User: My target is a bacterial DUF3143 domain-containing protein, possibly just one domain of it, and my binder is an antibody Fv.

Target: MAALPPESTPLNQHSLPALEAWLQQLGAVRMDDTPCQWMLERSEWRALLLLEREDLKVIWHPGSLEAMVQCSLPYGLSRADVEAAIQAGP

Starting design: VH: QVQLQQSGPRLVRPSQTLSLTCAISGDSVSNSFYGWNWIRQSPSRGLEWLGYTYYLSKWHNDYAVSVKSRITVNPDTSRNQFTLQLNSVTPEDTALYYCARSSIILKFEYWGQGTLVTVSS VL: QSALTQPASVSGSPGQSITISCTGTSSNIGGNDFVSWYQQHPDKAPKVLLYYVNSRASGVSSRFSGSKSGNTASLTISGLQAEDQADYHCSSITSNNQWVFGGGTKLTVL

This is the structural model for those sequences.
Amino acid sequence: MAALPPESTPLNQHSLPALEAWLQQLGAVRMDDTPCQWMLERSEWRALLLLEREDLKVIWHPGSLEAMVQCSLPYGLSRADVEAAIQAGP
Amino acid sequence: QVQLQQSGPRLVRPSQTLSLTCAISGDSVSNSFYGWNWIRQSPSRGLEWLGYTYYLSKWHNDYAVSVKSRITVNPDTSRNQFTLQLNSVTPEDTALYYCARSSIILKFEYWGQGTLVTVSS
Amino acid sequence: QSALTQPASVSGSPGQSITISCTGTSSNIGGNDFVSWYQQHPDKAPKVLLYYVNSRASGVSSRFSGSKSGNTASLTISGLQAEDQADYHCSSITSNNQWVFGGGTKLTVL
């Protein structure tokens, strides 16, 4: 795995390999055929993590019949803040 | 590579149950990252999503409101497949039926070859 | 009747750009960004082109792009090629987690 910058580092100061290593460390799995689409599973939800041009889109699926929840996390945020937002769930 | 192979009868009588099977290779029906869907297509209605099953700590289903009272989608982990059962069919259920894998609610990325089912006497 | 409205047909010449519209309501297209587009050649299953309005599926040319304004989503195909001749379907999800599709658009490349 690539070495990660300190967790206070903004995401826009991570190389693509560093972002991928961080997502793997978080437990996300890259979806078929794309470097930009990742899936994260937790006990009560799944999330799609989309590496877009200026932000990380998170789309949570909290279970059957519930509305999807999404947010955009700008790459100017620290990795620690982005990780906390993802882990908090929908 | 993921492949979906459909099987099942092509002719069903009105009031009977339509049953189709979709066999999966290259992935697992219990892979919690994906949903396993049935979608049908007819000239008069176009594409119509029917429902899906997925695994997240337990098995879940969601169904289209239009068929919710008549439909069941079941996984079969031992054979790595999933099935459609649509009860009490009428000629309006005549369609080309597809199975498809979905990434949560984003897209239907892999499709079976399609099964044309005719409901008539 | 399809829940989403698409033109029945559109046409263009090789090298031109075309746009296919997909109009719904505030409970589907207007209510979220879960819009996807599928290409379907004769006797073939649909193939995903775009999802989440403008994200391209793996292997899909950058000639395909998407946008959304209000209750209308659009698929734009630039630099038309003969192999683009096909049916195109839009899809969205309603506020109560029901997938809906447009009626489809037949694209002819002249």

What does the site look like?

Expert: It spans several strands and their loops. Hydrophobic target residues such as M39, L48, L50 and I59 lie among the polar Q37, E41, R46, H61 and Q70. Numbering runs sequentially along each chain, not by an antibody scheme. All structures and binding changes here are a computational model's predictions, not observations.

User: Call the best design at each point the parent sequence. Is it true that light W99->T would leave binding unaffected?

Expert: Yes, predicted binding is essentially unaffected. Neither side chain at this CDR-L3 position keeps a target contact, which may explain the tolerance, although a few contacts shift elsewhere. The parent sequence stays.

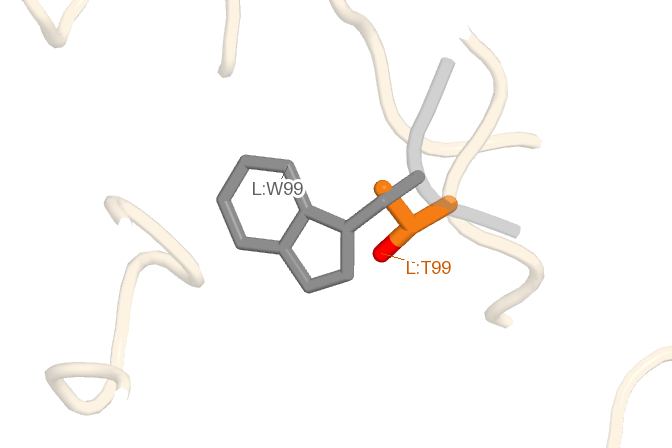
Light W99->T, with the old side chain gray and the new one orange; target residues, blue in close-ups, are too distant to appear. In every panel, a dashed line is a polar contact in that particular model; some don't hold up in repeat predictions, and the text doesn't count them.

User: Estimate whether heavy Y110->I/light Y51->I improves, impairs, or maintains binding.

Expert: It likely impairs binding, by the prediction. Light Y51, in the framework, rests against target Q37 and hydrogen-bonds to it, while heavy Y110 in CDR-H3 has no stable contact. Isoleucine cannot supply that bond, but the candidate has no reliable modelled placement, and neither mutation can be singled out.

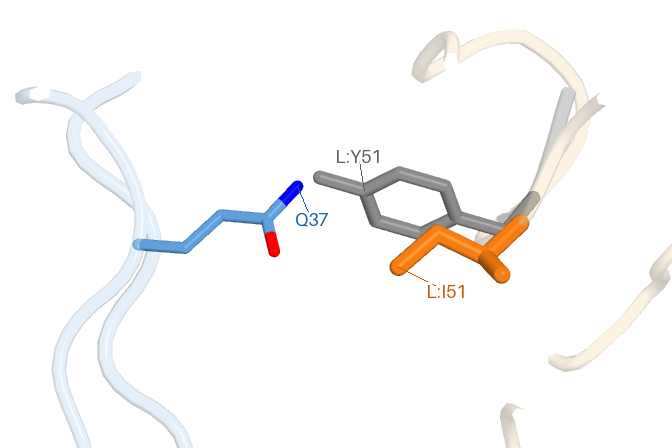
Light Y51->I beside target Q37.

User: Suppose someone swaps in heavy F33->Y/light Y52->W. Would that be an upgrade?

Expert: No, a predicted downgrade. Heavy F33 in CDR-H1 lies against target V29, M39, L40 and E41. Light Y52 in CDR-L2 covers target L50, K57 and I59 and hydrogen-bonds to Q70. Both replacements are larger and could crowd these patches, though the new contacts are uncertain.

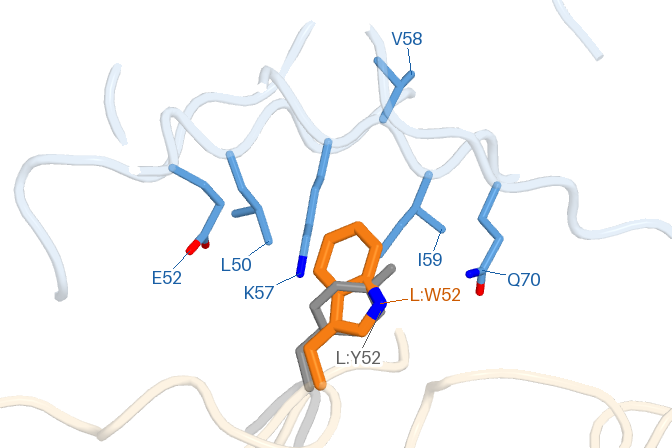
Light Y52->W with target L50, K57, I59 and Q70.

User: Sort heavy F33->Y/light Y52->S into one of three bins: stronger binder, weaker binder, or no change.

Expert: Weaker binder, as modelled, with no dependable structure. Serine would presumably leave bare the target surface around L50 and I59. However, this candidate shares heavy F33->Y with the previous one, so the pair cannot separate the two positions.

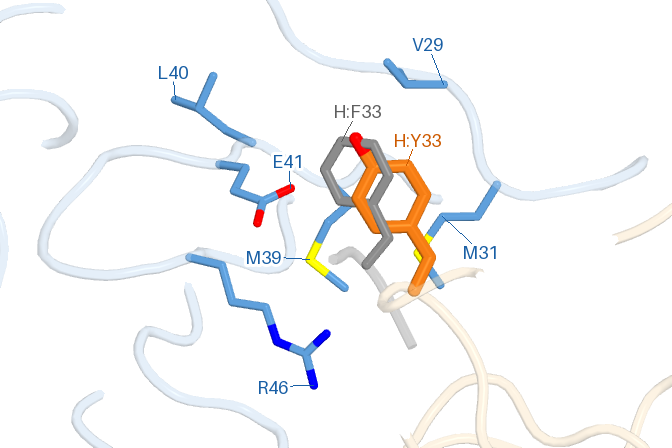
Heavy F33->Y with target V29, M39, L40 and E41.

User: Label heavy Y52->P/I104->N as gain, loss, or neutral for binding.

Expert: A predicted loss. Heavy Y52 in CDR-H2 hydrogen-bonds to target H61, and heavy I104 in CDR-H3 nestles among target M39, R46, L48 and H61. Proline lacks the hydroxyl, and asparagine brings a polar amide to a partly hydrophobic patch. Either could hurt, but how this candidate sits is unresolved.

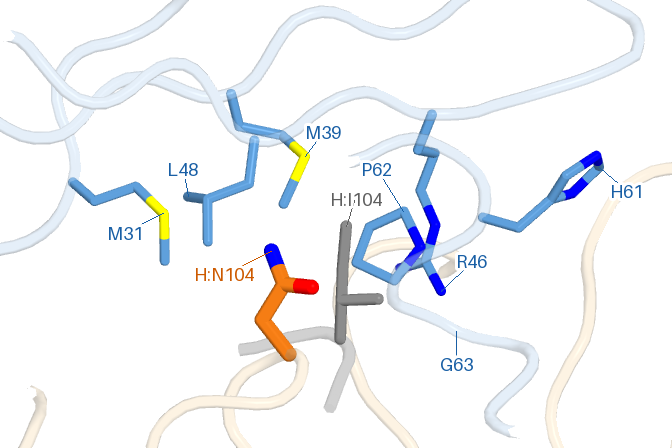
Heavy I104->N with target M39, R46, L48 and H61.

User: I'm deciding whether to order heavy Y34->R/Y54->F. Does it bind better or worse than the parent sequence?

Expert: Better; predicted binding improves, and this becomes the parent sequence. In CDR-H1, heavy Y34 only grazes target M31 and R46, whereas the arginine makes a backbone hydrogen bond with R46. In CDR-H2, heavy F54 keeps the ring against target R46 and H61 and adds G63. Shedding the hydroxyl may let it settle closer, though either mutation could be responsible.

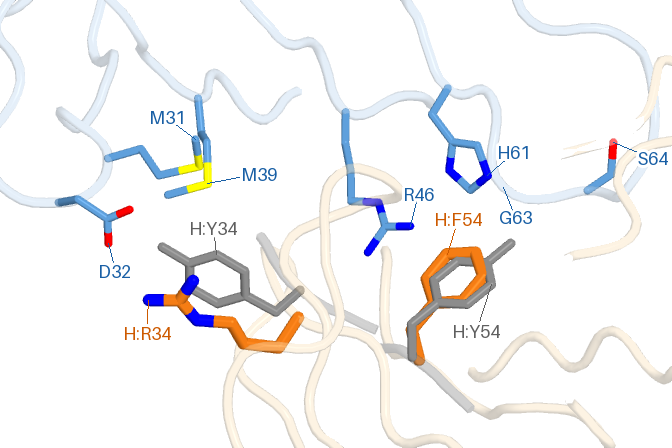
Heavy Y34->R/Y54->F with target M31, R46, H61 and G63.

User: Is it true that light S55->Y would leave binding unaffected?

Expert: No, binding is expected to rise. This CDR-L2 serine hydrogen-bonds to target Q37. Tyrosine instead lies against target Q37 and L50 and hydrogen-bonds to target E52. Covering more surface while keeping a polar tip probably helps, even though heavy E109 now approaches the like-charged target D32. The mutation is carried forward.

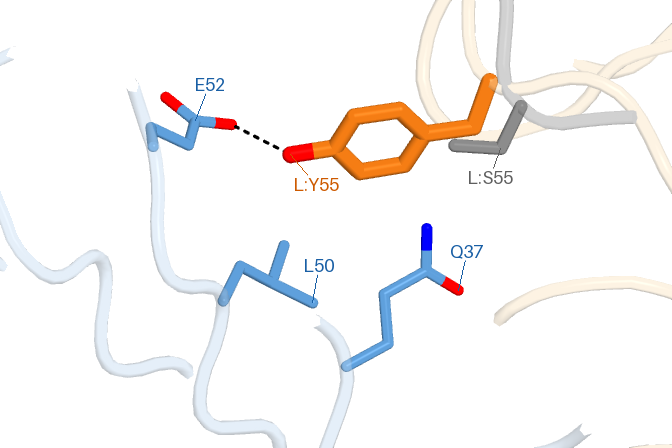
Light S55->Y with target Q37, L50 and E52.

User: Estimate whether heavy K107->S improves, impairs, or maintains binding.

Expert: It likely impairs binding in the model. This CDR-H3 lysine forms a salt bridge with target D32, while the short, neutral serine holds no contact. Losing the charge pair is the simplest explanation, although other contacts also rearrange. Lysine stays.

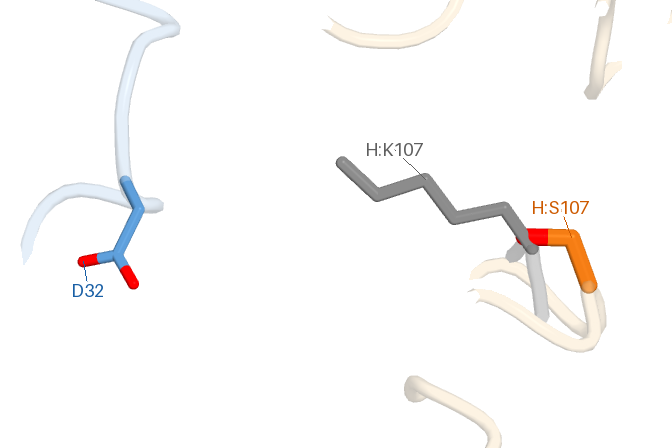
Heavy K107->S beside target D32.

User: Suppose someone swaps in heavy I104->Q/L106->W. Would that be an upgrade?

Expert: No, a large predicted downgrade. In CDR-H3, heavy I104 touches target R46, L48 and H61, and heavy L106 touches target M31 and L48. Added polarity and bulk may spoil this hydrophobic fit, but there is no trustworthy placement to show how.

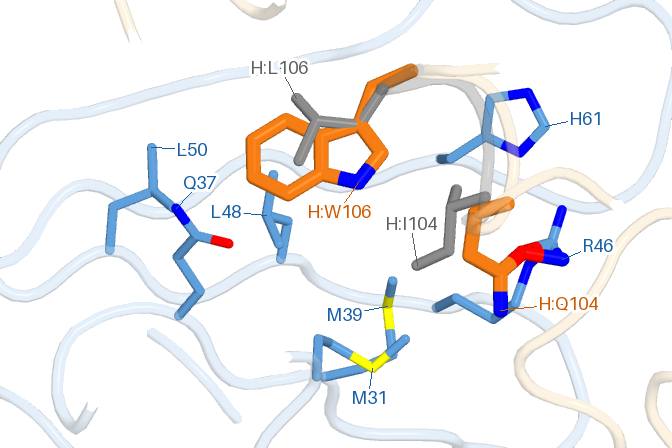
Heavy I104->Q/L106->W with target M31, R46, L48 and H61.

User: Sort heavy K107->E/light N97->K: stronger binder, weaker binder, or no change?

Expert: Weaker binder, by prediction. Heavy E107 loses the salt bridge to target D32. In CDR-L3, light N97 hydrogen-bonds to the backbone of target L65 and E66, whereas lysine merely leans on those residues. Both mutations remove polar interactions, so both may contribute.

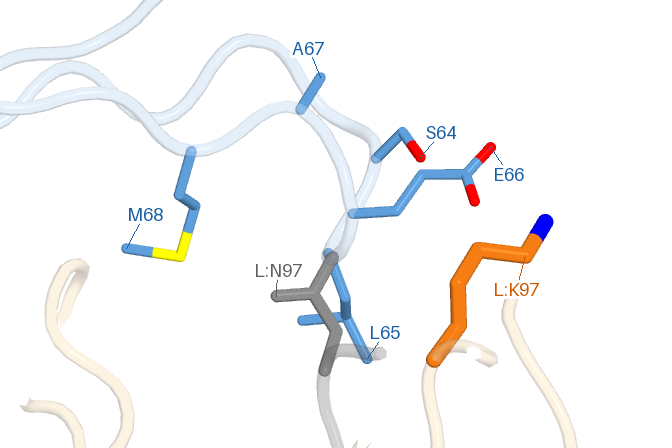
Light N97->K with target L65, E66 and M68.

User: Label heavy G35->D/H60->Y as gain, loss, or neutral.

Expert: A computed gain. Heavy G35 in CDR-H1 has no lasting contact, but aspartate forms a salt bridge with target R46. In CDR-H2, heavy Y60 gives up histidine's hydrogen bond to the target G63 backbone, stays against G63 and reaches L65. Charge pairing and broader packing are both plausible causes, and both mutations join the parent sequence.

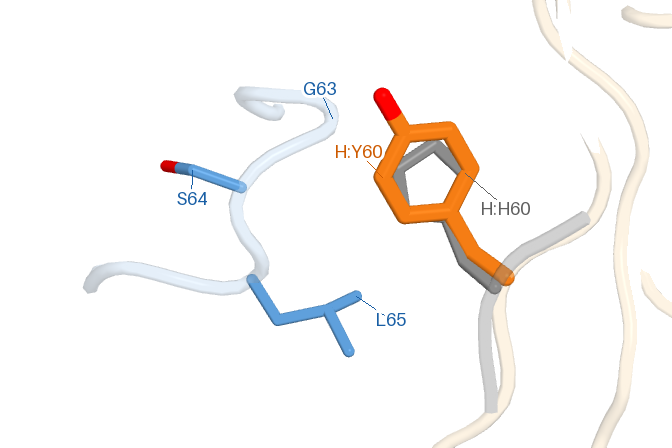
Heavy H60->Y with target G63, S64 and L65.

User: I'm considering ordering heavy S57->N/I104->P. Does it bind better or worse than that parent sequence?

Expert: Worse; predicted binding drops. Heavy N57 in CDR-H2 keeps serine's hydrogen bond to the target S43 backbone and adds packing there. Heavy P104 still meets target M39 and R46 but loses L48 and H61. That points toward the shorter, more rigid proline without isolating it.

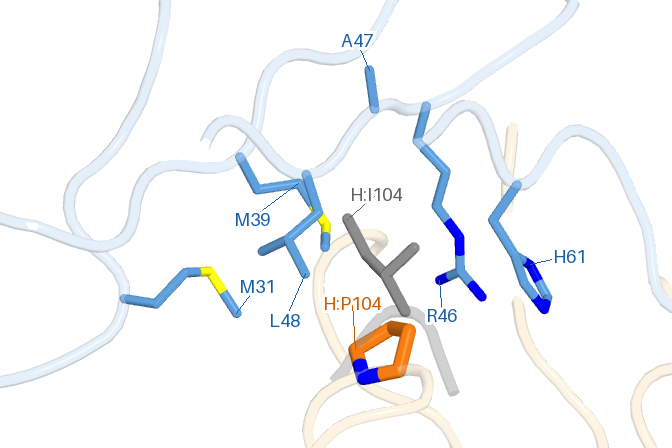
Heavy I104->P with target M39, R46, L48 and H61.

User: Is it true that heavy S32->Y/light F34->W would leave binding unaffected?

Expert: No, modelled binding drops. In CDR-H1, heavy Y32 retains the backbone hydrogen bond with target R46 but trades serine's bond to target E41 for packing. In CDR-L1, light W34 keeps target I59 and M68 and adds Q70. Heavy L106 also loses target M31. The larger rings apparently do not repay the lost interactions.

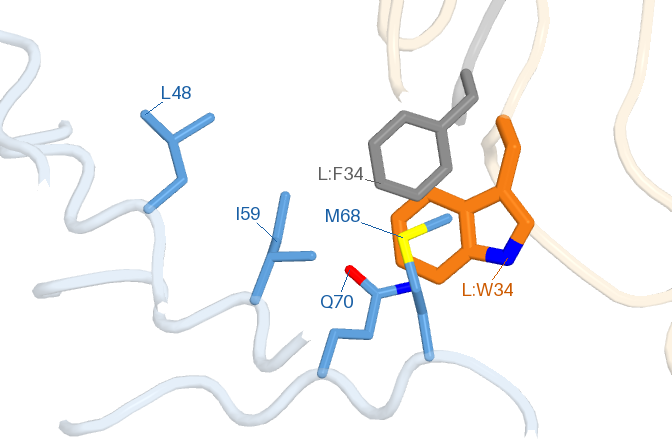
Light F34->W with target I59, M68 and Q70.

User: Estimate whether heavy F33->Y alone improves, impairs, or maintains binding.

Expert: It likely maintains predicted binding, and the parent sequence keeps phenylalanine. Both rings cover target V29, M39, L40 and E41, so the hydroxyl seems tolerated. This suggests that replacing light Y52 drives the losses in the earlier pairs containing heavy F33->Y, although those have a different parent sequence.

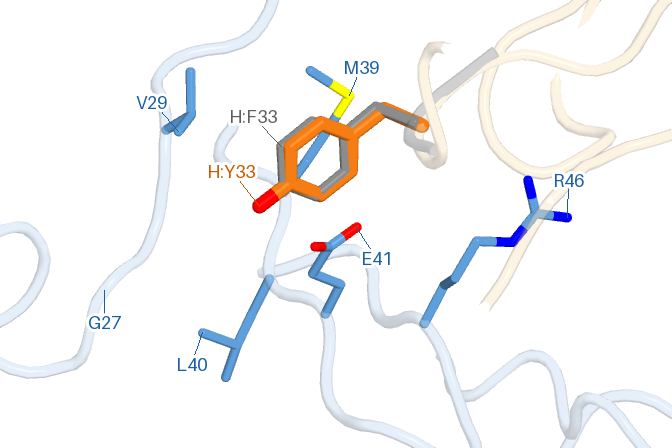
Heavy F33->Y beside target V29, M39, L40 and E41.

User: Suppose someone swaps in heavy F33->L/F54->R. Is that an upgrade?

Expert: No, a steep computed downgrade. Heavy L33 keeps target V29 and M39 but loses L40 and E41. Heavy R54 gains a hydrogen bond to the target G63 backbone, yet abandons H61 and L65 and puts positive charge beside target R46. Reduced coverage and repulsion may both matter, and heavy Y52 also loses its bond to target H61.

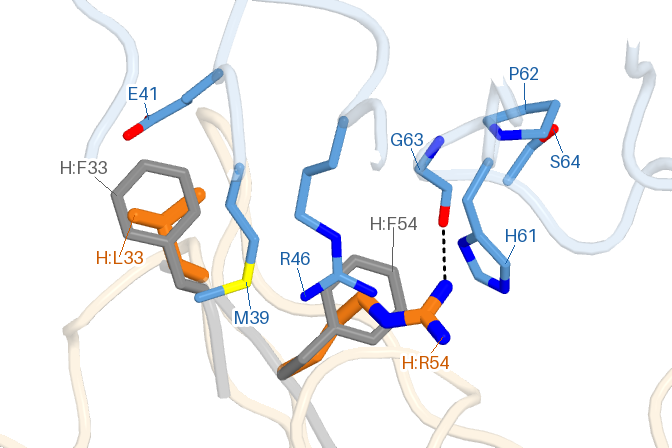
Heavy F33->L/F54->R with target M39, E41, R46, H61 and G63.

User: Which bin suits heavy I105->L/light Y51->R: stronger binder, weaker binder, or no change?

Expert: A much weaker binder, as predicted. In CDR-H3, heavy L105 touches target H61 and M68 just as isoleucine does. Light R51 still hydrogen-bonds to target Q37 but lacks tyrosine's packing there. These modest differences do not explain so large a drop.

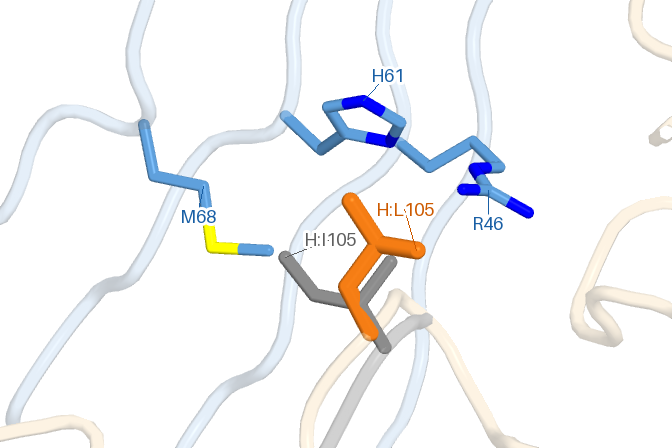
Heavy I105->L with target R46, H61 and M68.

User: Label heavy I104->A/L106->W as gain, loss, or neutral.

Expert: An expected loss. Heavy A104 only brushes target M39, R46 and H61 and no longer reaches L48. Heavy W106 keeps target L48 and exchanges M31 for L50 and I59, while heavy Y52 loses its bond to target H61. Alanine probably underfills isoleucine's space, but tryptophan may share the blame.

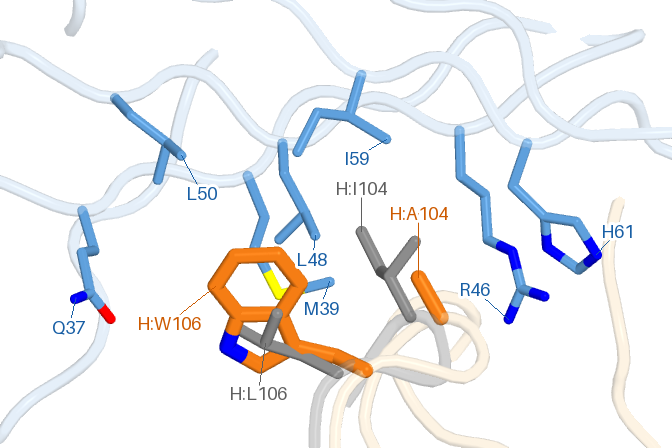
Heavy I104->A/L106->W with target M39, R46, L48, L50, I59 and H61.

User: Which design comes out best overall?

Expert: The one carrying heavy Y34->R/G35->D/Y54->F/H60->Y and light S55->Y. Its predicted binding is far better than the starting design's, and its interface is modelled with confidence.

Final design: VH: QVQLQQSGPRLVRPSQTLSLTCAISGDSVSNSFRDWNWIRQSPSRGLEWLGYTFYLSKWYNDYAVSVKSRITVNPDTSRNQFTLQLNSVTPEDTALYYCARSSIILKFEYWGQGTLVTVSS VL: QSALTQPASVSGSPGQSITISCTGTSSNIGGNDFVSWYQQHPDKAPKVLLYYVNYRASGVSSRFSGSKSGNTASLTISGLQAEDQADYHCSSITSNNQWVFGGGTKLTVL

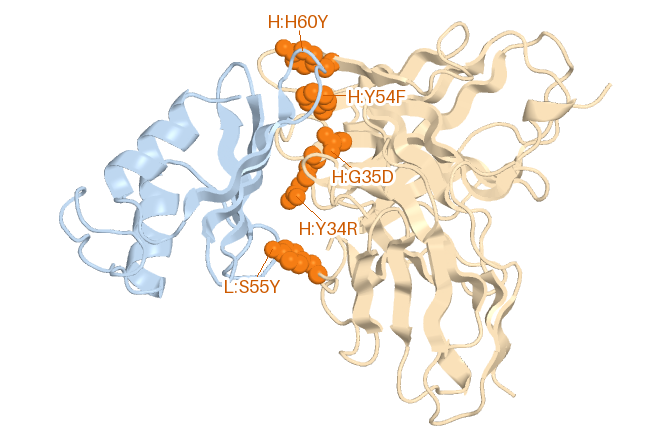
The whole final complex, with the target pale blue, the binder pale orange and the side chains that differ from the start as orange spheres.

User: What does this target want from a binder?

Expert: The predictions favor a hydrophobic center, with aliphatic heavy I104, I105 and L106 together covering target M31, M39, L48, H61 and M68. Around it they favor aromatic rings: phenylalanine or tyrosine at heavy 33, heavy F54 and Y60 toward target H61, G63 and L65, and light F34 on target I59 and M68. Tyrosines suit light 51, 52 and 55, where they combine packing with hydrogen bonds to target Q37, Q70 and E52, respectively.

They also favor complementary charges, heavy D35 against target R46 and heavy K107 against target D32, along with hydrogen bonds from heavy S32, Y52 and S57 and light N97.

The changes to avoid are shrinking heavy I104 or making it polar, removing the positive charge at heavy 107, placing one at heavy 54, and stripping rings from the interface. Candidates with tryptophan at heavy 106, light 34 or light 52 also fare worse. The support for light Y55 and heavy K107 is clearest because single mutations isolate them, while most other predicted preferences rest on paired mutations.